Interviewer: The target is the DUF1857-domain-containing protein from the fungus Jaapia argillacea.
Target sequence: MNYRPGASPNLIAINETYNDHDCSHSHRFAQISQSQLWEALKIKARKPIGFIGAFKECTGISEYENGLVRRAVTTTGTVTTEDVTFVEPTWVHFKSRGDGKEVFNVISLSTDEQGRLLLTYSFNRTEPGVQPGSEEEKELSRNWVKIAGGAVEQSIKKVEELVKEGKL
Starting binder, the first template: MTSEEWKEELLERLREWVERRRREGYRSGPSVIHIQDLNDPEGGLPVQMPPLRGPEDMAELHRFIREALREILERRRRRR

The predicted pose of the binder on its target:
């Protein structure tokens, strides 16, 4: 609903107060700001459960000014140690120490008068033994397209929840 | 033209960027980006591309997206 509603994507305002407060008609679903989205990505880097369905556990190992090292356990039991780098206010870079796979979560804000906000997830997914150009590779790619889209949608839904709850 | 037209134009420019990287010798692989406009829930722009090799490649892509958006949206504004 929040990411694919039948209603306007920009704003939905609902007044929950007693009916004497007539400014309520301006309460539409709040637009997410770049600052809110950036704070959310920092939260997600530390606690990805709730933003993405792929993780069972995630624990910080160390913290530093522009990043952290984390240990994550996937729902399939895979354990990874990742170097996380924050390039404020634009992206978070995740690099797995074991296999060197990389993920980016990127915020782009256009410089036009509307200030369009884009969230981009990038996944480098290769599989040993899968030949370039094969039907198996094409099938994997279609699956990863779906996974990436679902991850972005779930993440945005979580951000919207946090904004609505006043936590962002 | 609808709000979808700038997304289609951005996608076309991204395809050109991807083709340039392929000519530069990047190998094929199941690498994916998904771009989502938070002001428009009508879906995102999934783009399949060669792997991004570290933050320098992402910085190049990020600059490309921002510049393309600026050019596309400025052109649309001037048509008003």
């Amino acid at each position: 609903m929040n990411y694919r509603p039948g209603a306007s994507p920009n704003l939905i305002a609902i007044n929950e107060t007693y009916n004497d407060h007539d400014c309520s008609h301006s309460h539409r679903f709040a637009q997410i700001s770049q600052s809110q989205l950036w704070e959310a990505l920092k939260i997600k880097a530390r606690k990805p459960i709730g933003f993405i369905g792929a993780f069972k556990e995630c624990t910080g190992i160390s913290e530093y000014e522009n990043g952290l090292v984390r240990r994550a356990v996937t729902t399939t039991g895979t354990v990874t140690t990742e170097d996380v780098t924050f390039v404020e206010p634009t992206w978070v870079h995740f690099k797995s120490r074991g296999d060197g796979k990389e993920v980016f979560n990127v915020i782009s804000l256009s410089t036009d008068e509307q200030g369009r906000l884009l969230l981009t997830y990038s996944f480098n997914r290769t599989e040993p033994g899968v030949q370039p150009g094969s039907e198996e590779e094409k099938e994997l790619s279609r699956n990863w397209v779906k996974i990436a889209g679902g991850a972005v949608e779930q993440s945005i839904k979580k951000v919207e929840e946090l904004v609505k709850e006043g936590k962002l | 033209m609808t709000s979808e037209e700038w997304k289609e134009e951005l996608l076309e420019r991204l395809r050109e960027w991807v083709e340039r990287r392929r000519r530069e010798g990047y190998r094929s692989g199941p690498s994916v980006i998904h771009i989502q406009d938070l002001n428009d829930p009508e879906g995102g722009l999934p783009v399949q591309m060669p792997p991004l090799r570290g933050p320098e490649d992402m910085a190049e892509l990020h600059r490309f997206i921002r510049e393309a958006l600026r050019e596309i949206l400025e052109r649309r504004r001037r048509r008003r």
Every structure and binding outcome discussed here is computed from modelled complexes of the two proteins, not measured. The first variant combines three mutations: glutamine 36 to phenylalanine and aspartate 37 to glutamate, both on the binder's first strand, and arginine 53 to glutamine in a loop. How does it fare?

Designer: It shows a large predicted loss, so the template stays. In the template, Gln36 pairs backbone to backbone with the target's Leu119 and lies against Val152 and Ile156. Asp37 forms a salt bridge with the target's Arg116 and touches Leu118, while Arg53 only grazes Glu102. The variant has no reliably predicted placement, so its new contacts can't be read. Phenylalanine's bulk may suit the Gln36 site poorly, but the three mutations can't be separated.

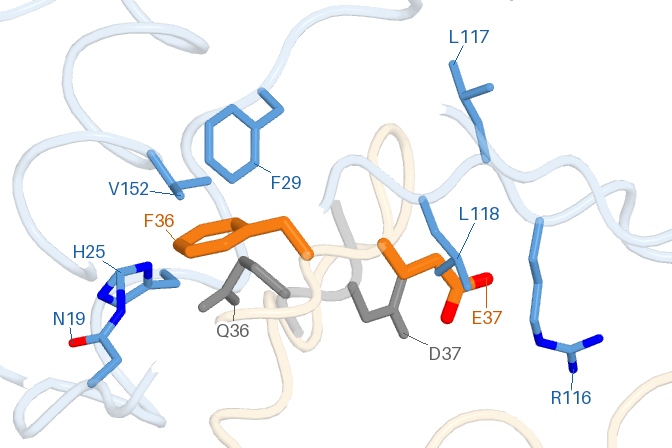
Gln36 to Phe and Asp37 to Glu, drawn with target residues including Phe29, Arg116, Leu118 and Val152. In every panel, a dashed line is a polar contact in that particular model; only those that persist from model to model count as bonds in the text.

Interviewer: Take position 37 alone, then: aspartate 37 to tryptophan.

Designer: The predicted effect is strongly negative, and here one mutation accounts for it. Asp37 offers a negative charge to the target's Arg116. Tryptophan is large and uncharged, so it cannot keep that salt bridge, which probably contributes to the loss. The model finds no dependable pose for the variant, and the template is unchanged.

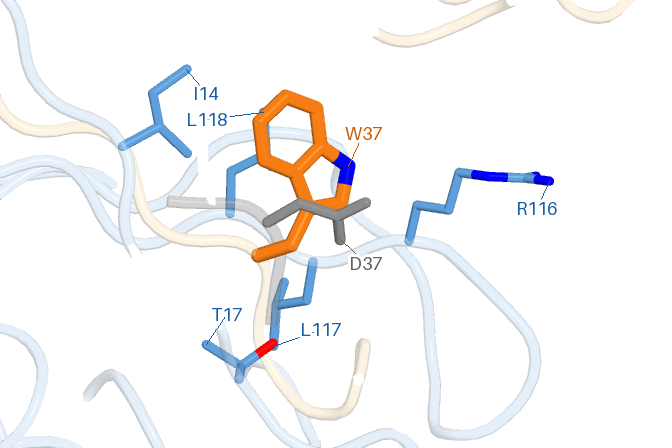
Asp37 to Trp, with the target's Ile14, Thr17, Arg116, Leu117 and Leu118.

Interviewer: Next, serine 31 to aspartate and histidine 34 to valine on the first strand, with glycine 54 to phenylalanine in a loop.

Designer: By the model, this variant is much less likely to bind, and it is not carried forward. Ser31 sits lightly near the target's Phe123, Asn124 and Arg125. His34 pairs through its backbone with Tyr121 and covers Ala148, Gly149 and Val152. Gly54 makes a backbone hydrogen bond to Glu102. With the variant's position uncertain, none of these contacts can be followed. Phenylalanine is far bulkier than glycine and may crowd the loop, though any of the three could be responsible.

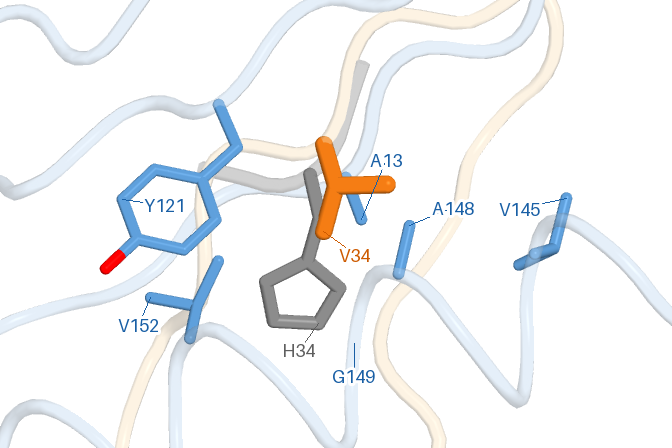
His34 to Val, with target residues including Tyr121, Val145, Ala148, Gly149 and Val152.

Interviewer: What about proline 30 to leucine, at the start of that strand?

Designer: That brings a predicted gain, and Leu30 joins the template. The backbone pairing with the target's Arg125 survives, as does contact with Glu137, while side-chain contact with Arg125 and Thr126 falls away. The contacts alone therefore don't explain the improvement. One possible reason is that leucine generally fits a strand more easily than proline does.

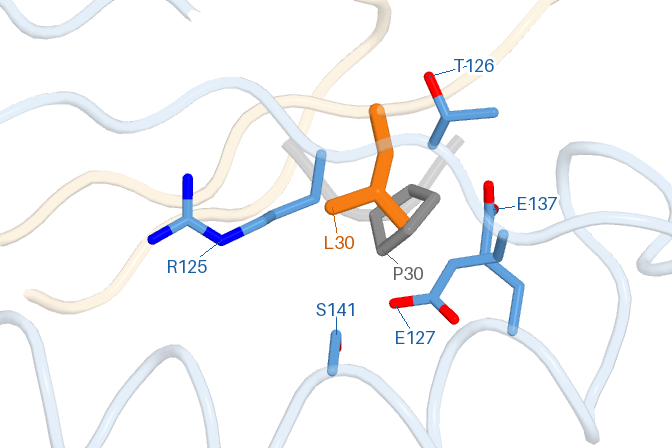
Pro30 to Leu, with the target's Arg125, Thr126, Glu127, Glu137 and Ser141.

Interviewer: Leucine 38 to glutamine comes next, in the loop just after the strand.

Designer: It ranks far lower than the template, which stays put. Leu38 nestles among the target's Ile32, Leu37, Leu117, Leu118, Leu119 and Ile156. Gln38 keeps the backbone pairing with Leu117 but touches only that residue. A polar side chain is likely a poor match for such a greasy pocket. The binder also shifts: Pro55 gains contact with His93, and Leu30 loses Glu137.

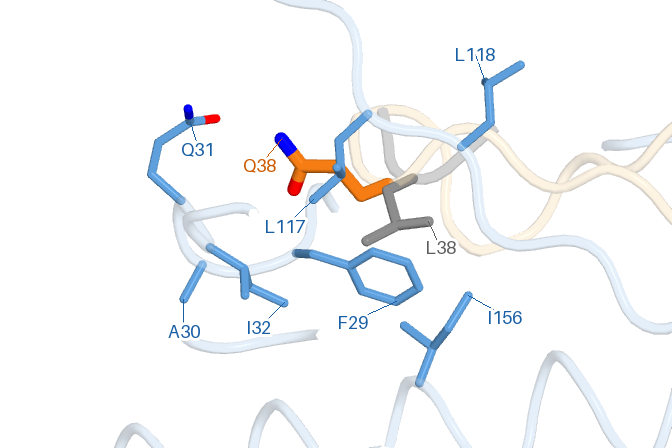
Leu38 to Gln, with target residues including Phe29, Ile32, Leu117, Leu118 and Ile156.

Interviewer: And leucine 52 to proline, in the loop before the second helix?

Designer: A large predicted loss again, with nothing carried forward. Leu52 brushes the target's Glu102, Phe104, Ser122 and Asn124, whereas Pro52 rests on Asn124 alone. The pose moves, costing Trp6 its contact with Arg116, Gly54 its backbone hydrogen bond to Glu102, and Met58 its contact with Trp91. A new hydrogen bond from Arg66 to the backbone of Leu109 doesn't make up for this in the ranking. Proline's rigidity may disturb the loop.

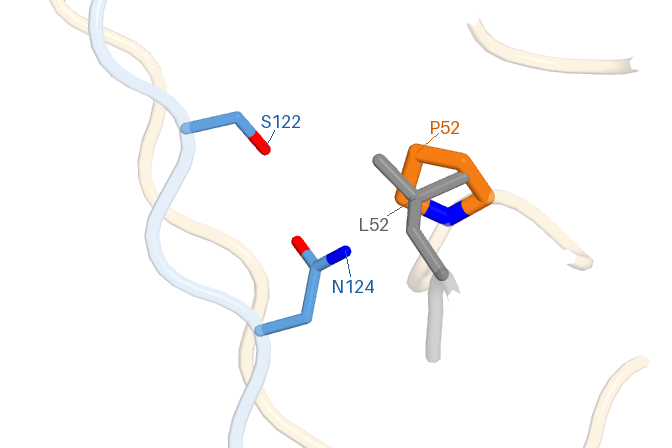
Leu52 to Pro, with the target's Ser122 and Asn124.

Interviewer: Now four together: leucine 30 to histidine, valine 32 to methionine and glutamine 36 to valine on the first strand, plus leucine 73 to glutamine on the second helix.

Designer: The variant is much less likely to bind, by the model, and the template holds. Yet all three strand positions keep their backbone pairing. His30 trades Glu137 for Leu140 and Trp144, with a hydrogen bond to the latter. Met32 swaps Trp144 for Ala148 while keeping Val145, and Val36 loses Phe29 but keeps Val152 and Ile156. Gln73 even gains a hydrogen bond to the backbone of the target's Asp112, where Leu73 only grazed Ser110 and Arg116. These contacts don't explain so large a drop, and no single mutation can be blamed.

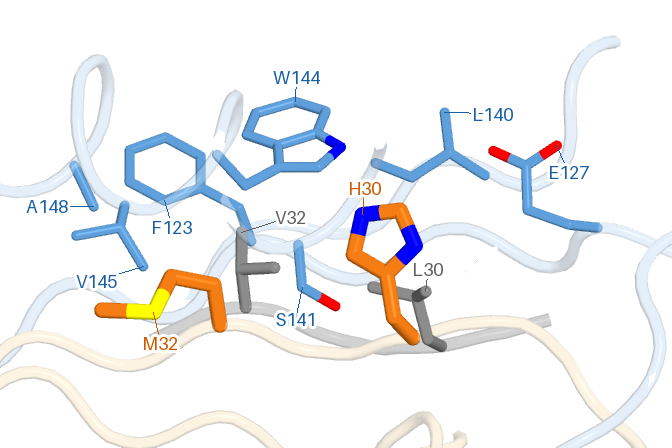
Leu30 to His and Val32 to Met, with target residues including Phe123, Leu140, Trp144, Val145 and Ala148.

Interviewer: Another four: histidine 34 to phenylalanine, aspartate 37 to leucine, leucine 38 to isoleucine, and glutamine 48 to serine on the second strand.

Designer: This one carries a large predicted loss and is dropped. Phe34 retains His34's contacts, and Ser48 still hydrogen-bonds to the target's Ser141. Ile38 keeps most of the greasy pocket but misses Leu118. Leu37 still touches Arg116 and Leu118, but without a charge it has no salt bridge, a plausible part of the loss. The pose also shifts, and Trp6, Leu30 and Pro41 lose contact with Arg116, Glu137 and Arg28 respectively.

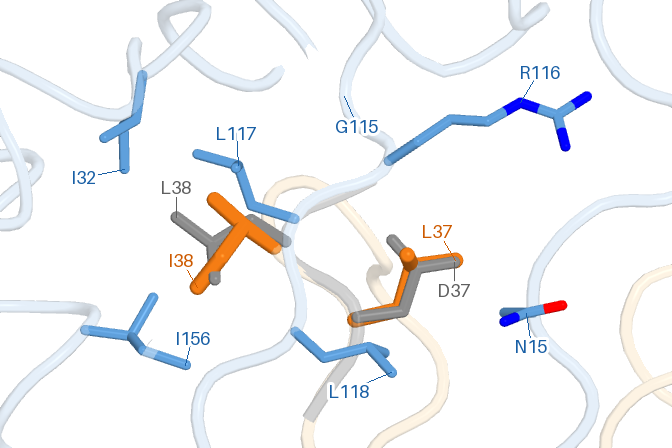
Leu38 to Ile and Asp37 to Leu, with target residues including Ile32, Arg116, Leu117, Leu118 and Ile156.

Interviewer: Then serine 31 to asparagine, isoleucine 35 to alanine, leucine 38 to phenylalanine, and arginine 66 to glycine on the second helix.

Designer: The predicted effect is heavily negative, and the template remains. Ser31 touches the target's Asn124, Ile35 covers Leu118 and Thr120, Leu38 fills its greasy pocket, and Arg66 skims Leu109 and Thr111. The modelled pose is too uncertain to show what replaces those contacts. Alanine's small side chain would probably cover less of Leu118 and Thr120, but the mutations can't be told apart.

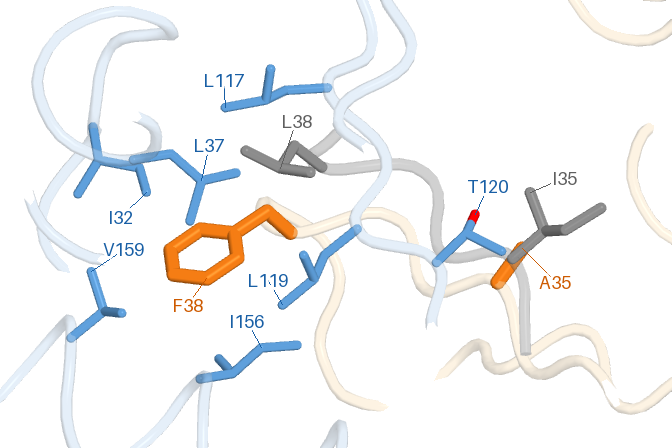
Leu38 to Phe and Ile35 to Ala, with target residues including Ile32, Leu117, Leu119, Thr120 and Ile156.

Interviewer: Leucine 30 to isoleucine, leucine 38 to proline, and histidine 62 to asparagine on the second helix?

Designer: There is essentially no predicted change, so the template is kept. Ile30 retains its backbone pairing but leans on the target's Leu140 and Ser141 instead of Glu137. Pro38 loses its backbone pairing with Leu117 and much of the pocket, keeping Leu117, Leu118 and Ile156. Asn62 still hydrogen-bonds to Ser108 and touches Val106, without His62's contacts to Thr90 and Trp91. In the shifted pose, Ser31 and Gln36 gain hydrogen bonds to Asn124 and Glu153, while Gln48 loses its own to Ser141. Gains and losses may simply offset each other.

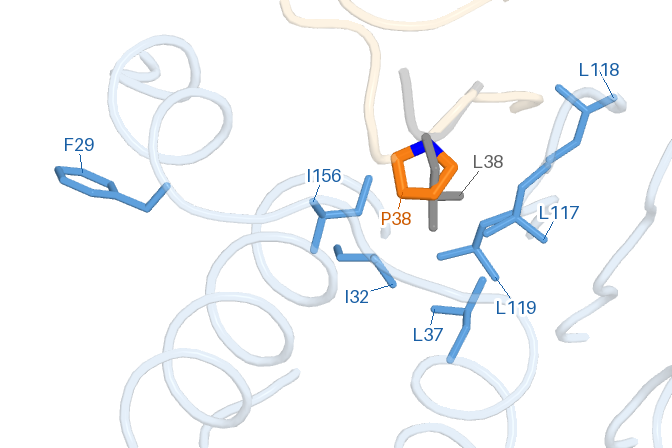
Leu38 to Pro, with target residues including Ile32, Leu37, Leu117, Leu118 and Ile156.

Interviewer: Histidine 62 to asparagine returns, now with isoleucine 33 to leucine on the first strand and asparagine 39 to aspartate in the loop after it.

Designer: This variant ranks higher, and all three mutations enter the template. Leu33 reaches the target's Thr120 as well as Ser122, and Asn62 again keeps Ser108 and Val106. Asp39 only skims Arg28, Gln31 and Arg116, but its negative charge near two arginines may help. Elsewhere, Arg22 gains contact with Asn10 and Val32 with Phe123, while Trp6 loses Arg116. The credit belongs to the set.

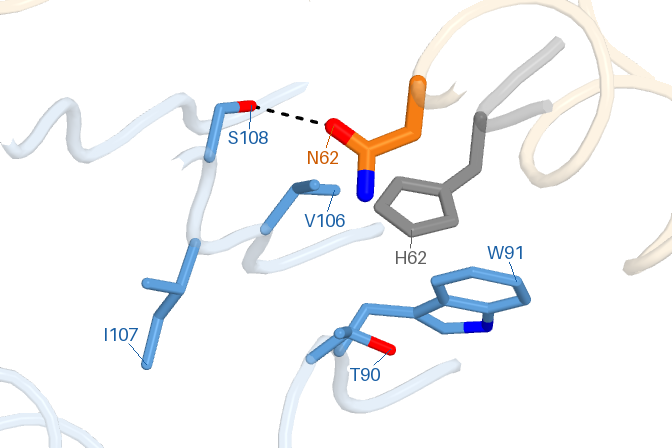
His62 to Asn, with the target's Thr90, Trp91, Val106, Ile107 and Ser108.

Interviewer: Serine 31 to valine, aspartate 37 to glutamate, leucine 38 to phenylalanine and leucine 73 to glutamine, all in one variant?

Designer: The model predicts a steep loss, and the template carries on unchanged. Ser31 rests on the target's Asn124, Asp37 holds its salt bridge to Arg116, Leu38 sits in the greasy pocket, and Leu73 touches Arg116. No trustworthy placement emerges for the replacements. Glutamate keeps the charge of aspartate but is longer, which may not suit this spot; the combination leaves that open.

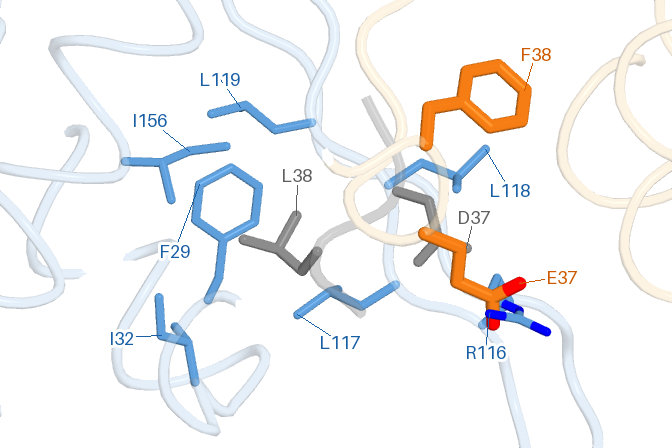
Leu38 to Phe and Asp37 to Glu, laid onto the earlier design's pose, with target residues including Ile32, Arg116, Leu118 and Ile156.

Interviewer: Moving partly to the first helix: valine 18 to leucine and arginine 22 to glutamine, along with glutamine 36 to aspartate on the strand.

Designer: It is far less likely to bind, by the model, so none of it is kept. Val18 touches the target's Leu11 and Arg22 touches Asn10, while Gln36 pairs with Leu119 and lies against Val152 and Ile156. The variant's pose can't be relied on. Aspartate would bring a charge beside those two greasy residues, a likely mismatch, though the helix mutations may matter too.

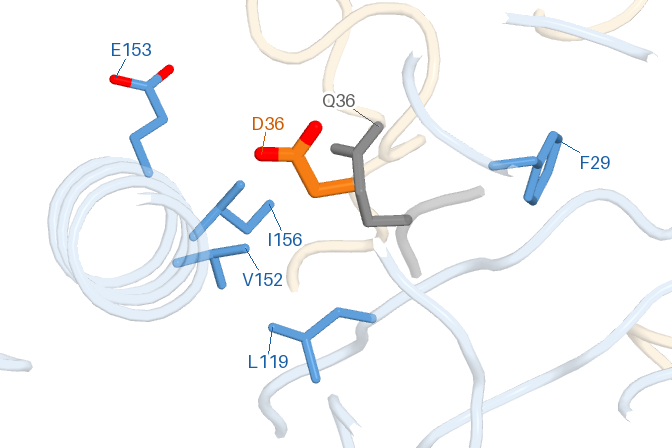
Gln36 to Asp, with the target's Phe29, Leu119, Val152, Glu153 and Ile156.

Interviewer: Glutamine 48 to glutamate, by itself?

Designer: The prediction barely moves, and the template keeps Gln48. Both side chains hydrogen-bond to the target's Ser141, which may be why the swap is tolerated. Glu48 gives up contact with Ile12. The pose adjusts: Leu30 gains a backbone hydrogen bond to Thr126 and contact with Ser141 but leaves Glu137, and Arg22 and Val32 lose contact with Asn10 and Phe123.

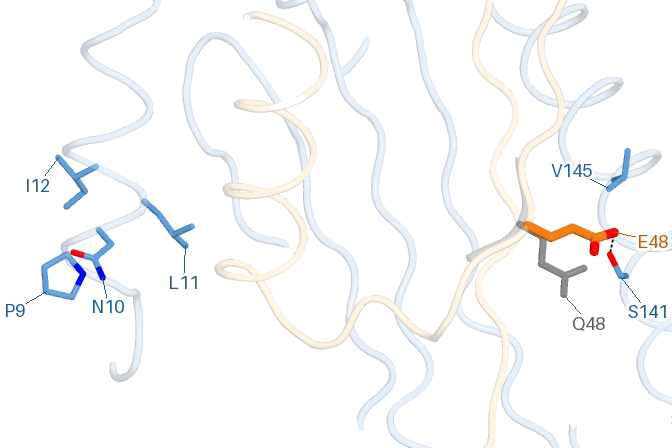
Gln48 to Glu, with target residues including Asn10, Ile12, Ser141 and Val145.

Interviewer: Glutamate 4 to lysine on the first helix, valine 32 to glycine on the strand, and two loop mutations, glutamate 42 to arginine and leucine 52 to tryptophan?

Designer: A plain predicted loss, and the template stands. Position 4 has no lasting target contact either way, and Glu42 merely skims Tyr18, His21 and Asp22 before Arg42 loses even that. Trp52 touches Phe104, Ser122 and Asn124 but gives up Leu52's backbone hydrogen bond to Asn124. Gly32 keeps its backbone pairing with Phe123, yet loses side-chain contact with Phe123, Trp144 and Val145. Having no side chain to cover that greasy patch is a likely weakness, though not an isolated one.

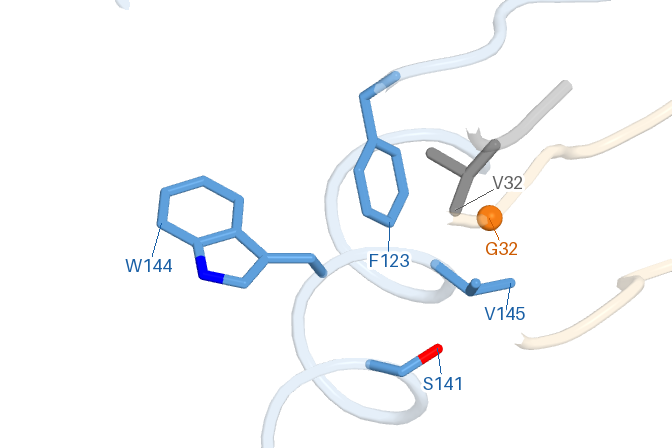
Val32 to Gly, with the target's Phe123, Ser141, Trp144 and Val145.

Interviewer: Tryptophan 17 to tyrosine on the first helix, tyrosine 26 to proline and leucine 52 to isoleucine in loops, and arginine 76 to tyrosine on the second helix?

Designer: The predicted effect is positive, and all four mutations are adopted. Positions 17 and 76 have no steady target contact before or after, and Tyr26 only grazes Pro132 before Pro26 leaves it. Ile52 loses the backbone hydrogen bond to Asn124 but settles on Phe104. Elsewhere, Asp39 gains a salt bridge with the target's Arg116, while Arg77 loses one with Asp112. That new charge pairing may help, but the contacts explain the gain only in part.

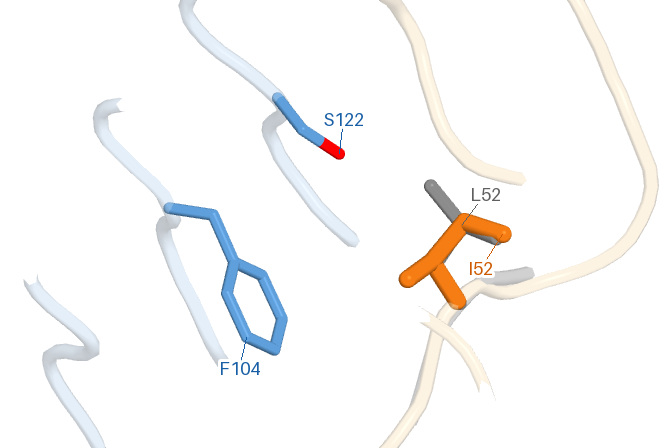
Leu52 to Ile, with the target's Phe104 and Ser122.

Interviewer: Which design ends up on top?

Designer: This last variant is the best overall, with a large predicted gain over the starting design and a confidently modelled interface.
Best design: MTSEEWKEELLERLREYVERRRREGPRSGLSVLHIQDLDDPEGGLPVQMPPIRGPEDMAELNRFIREALREILERYRRRR

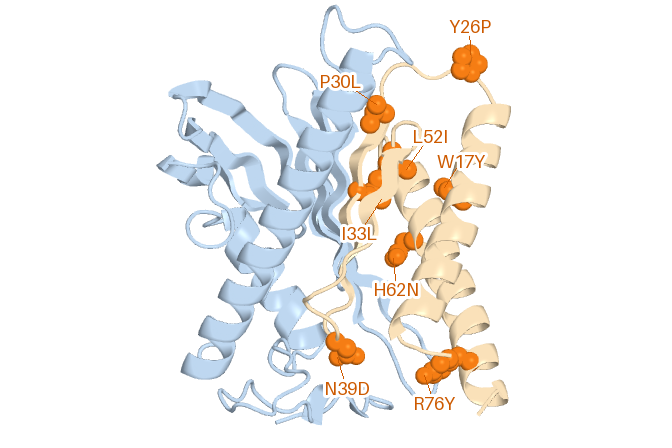
The whole final complex, target pale blue and binder pale orange, with side chains that differ from the start as orange spheres.

Interviewer: So what does this target want from a binder?

Designer: The predictions favor a first strand that pairs along the target's edge, from Arg125 through Phe123 and Tyr121 to Leu119, with side chains matched to each site. Leucine is preferred over proline at position 30. Valine at 32 covers Trp144 and Val145; methionine and glycine there appear only in losing combinations. The same doubt applies to replacing His34, Ile35 or Gln36, so keeping them is the safer reading.

Position 37 favors aspartate facing Arg116. Tryptophan fails there alone, while leucine and glutamate fail only in company. Position 38 favors a greasy side chain, ideally leucine. Glutamine is clearly disfavored, phenylalanine and isoleucine are doubtful, and proline appears in a variant that merely breaks even.

Leu33, Asp39 and Asn62 improve the prediction as a set, so their separate worth is unknown. Position 48 accepts glutamine or glutamate. At 52, leucine or isoleucine near Phe104 looks suitable, and proline is best avoided. Gly54 and Met58 also contribute, through a backbone hydrogen bond to Glu102 and contacts with Trp91, Phe104 and Val106. Above all, the predictions warn against putting polar groups into the greasy pocket or giving up the negative charge opposite Arg116.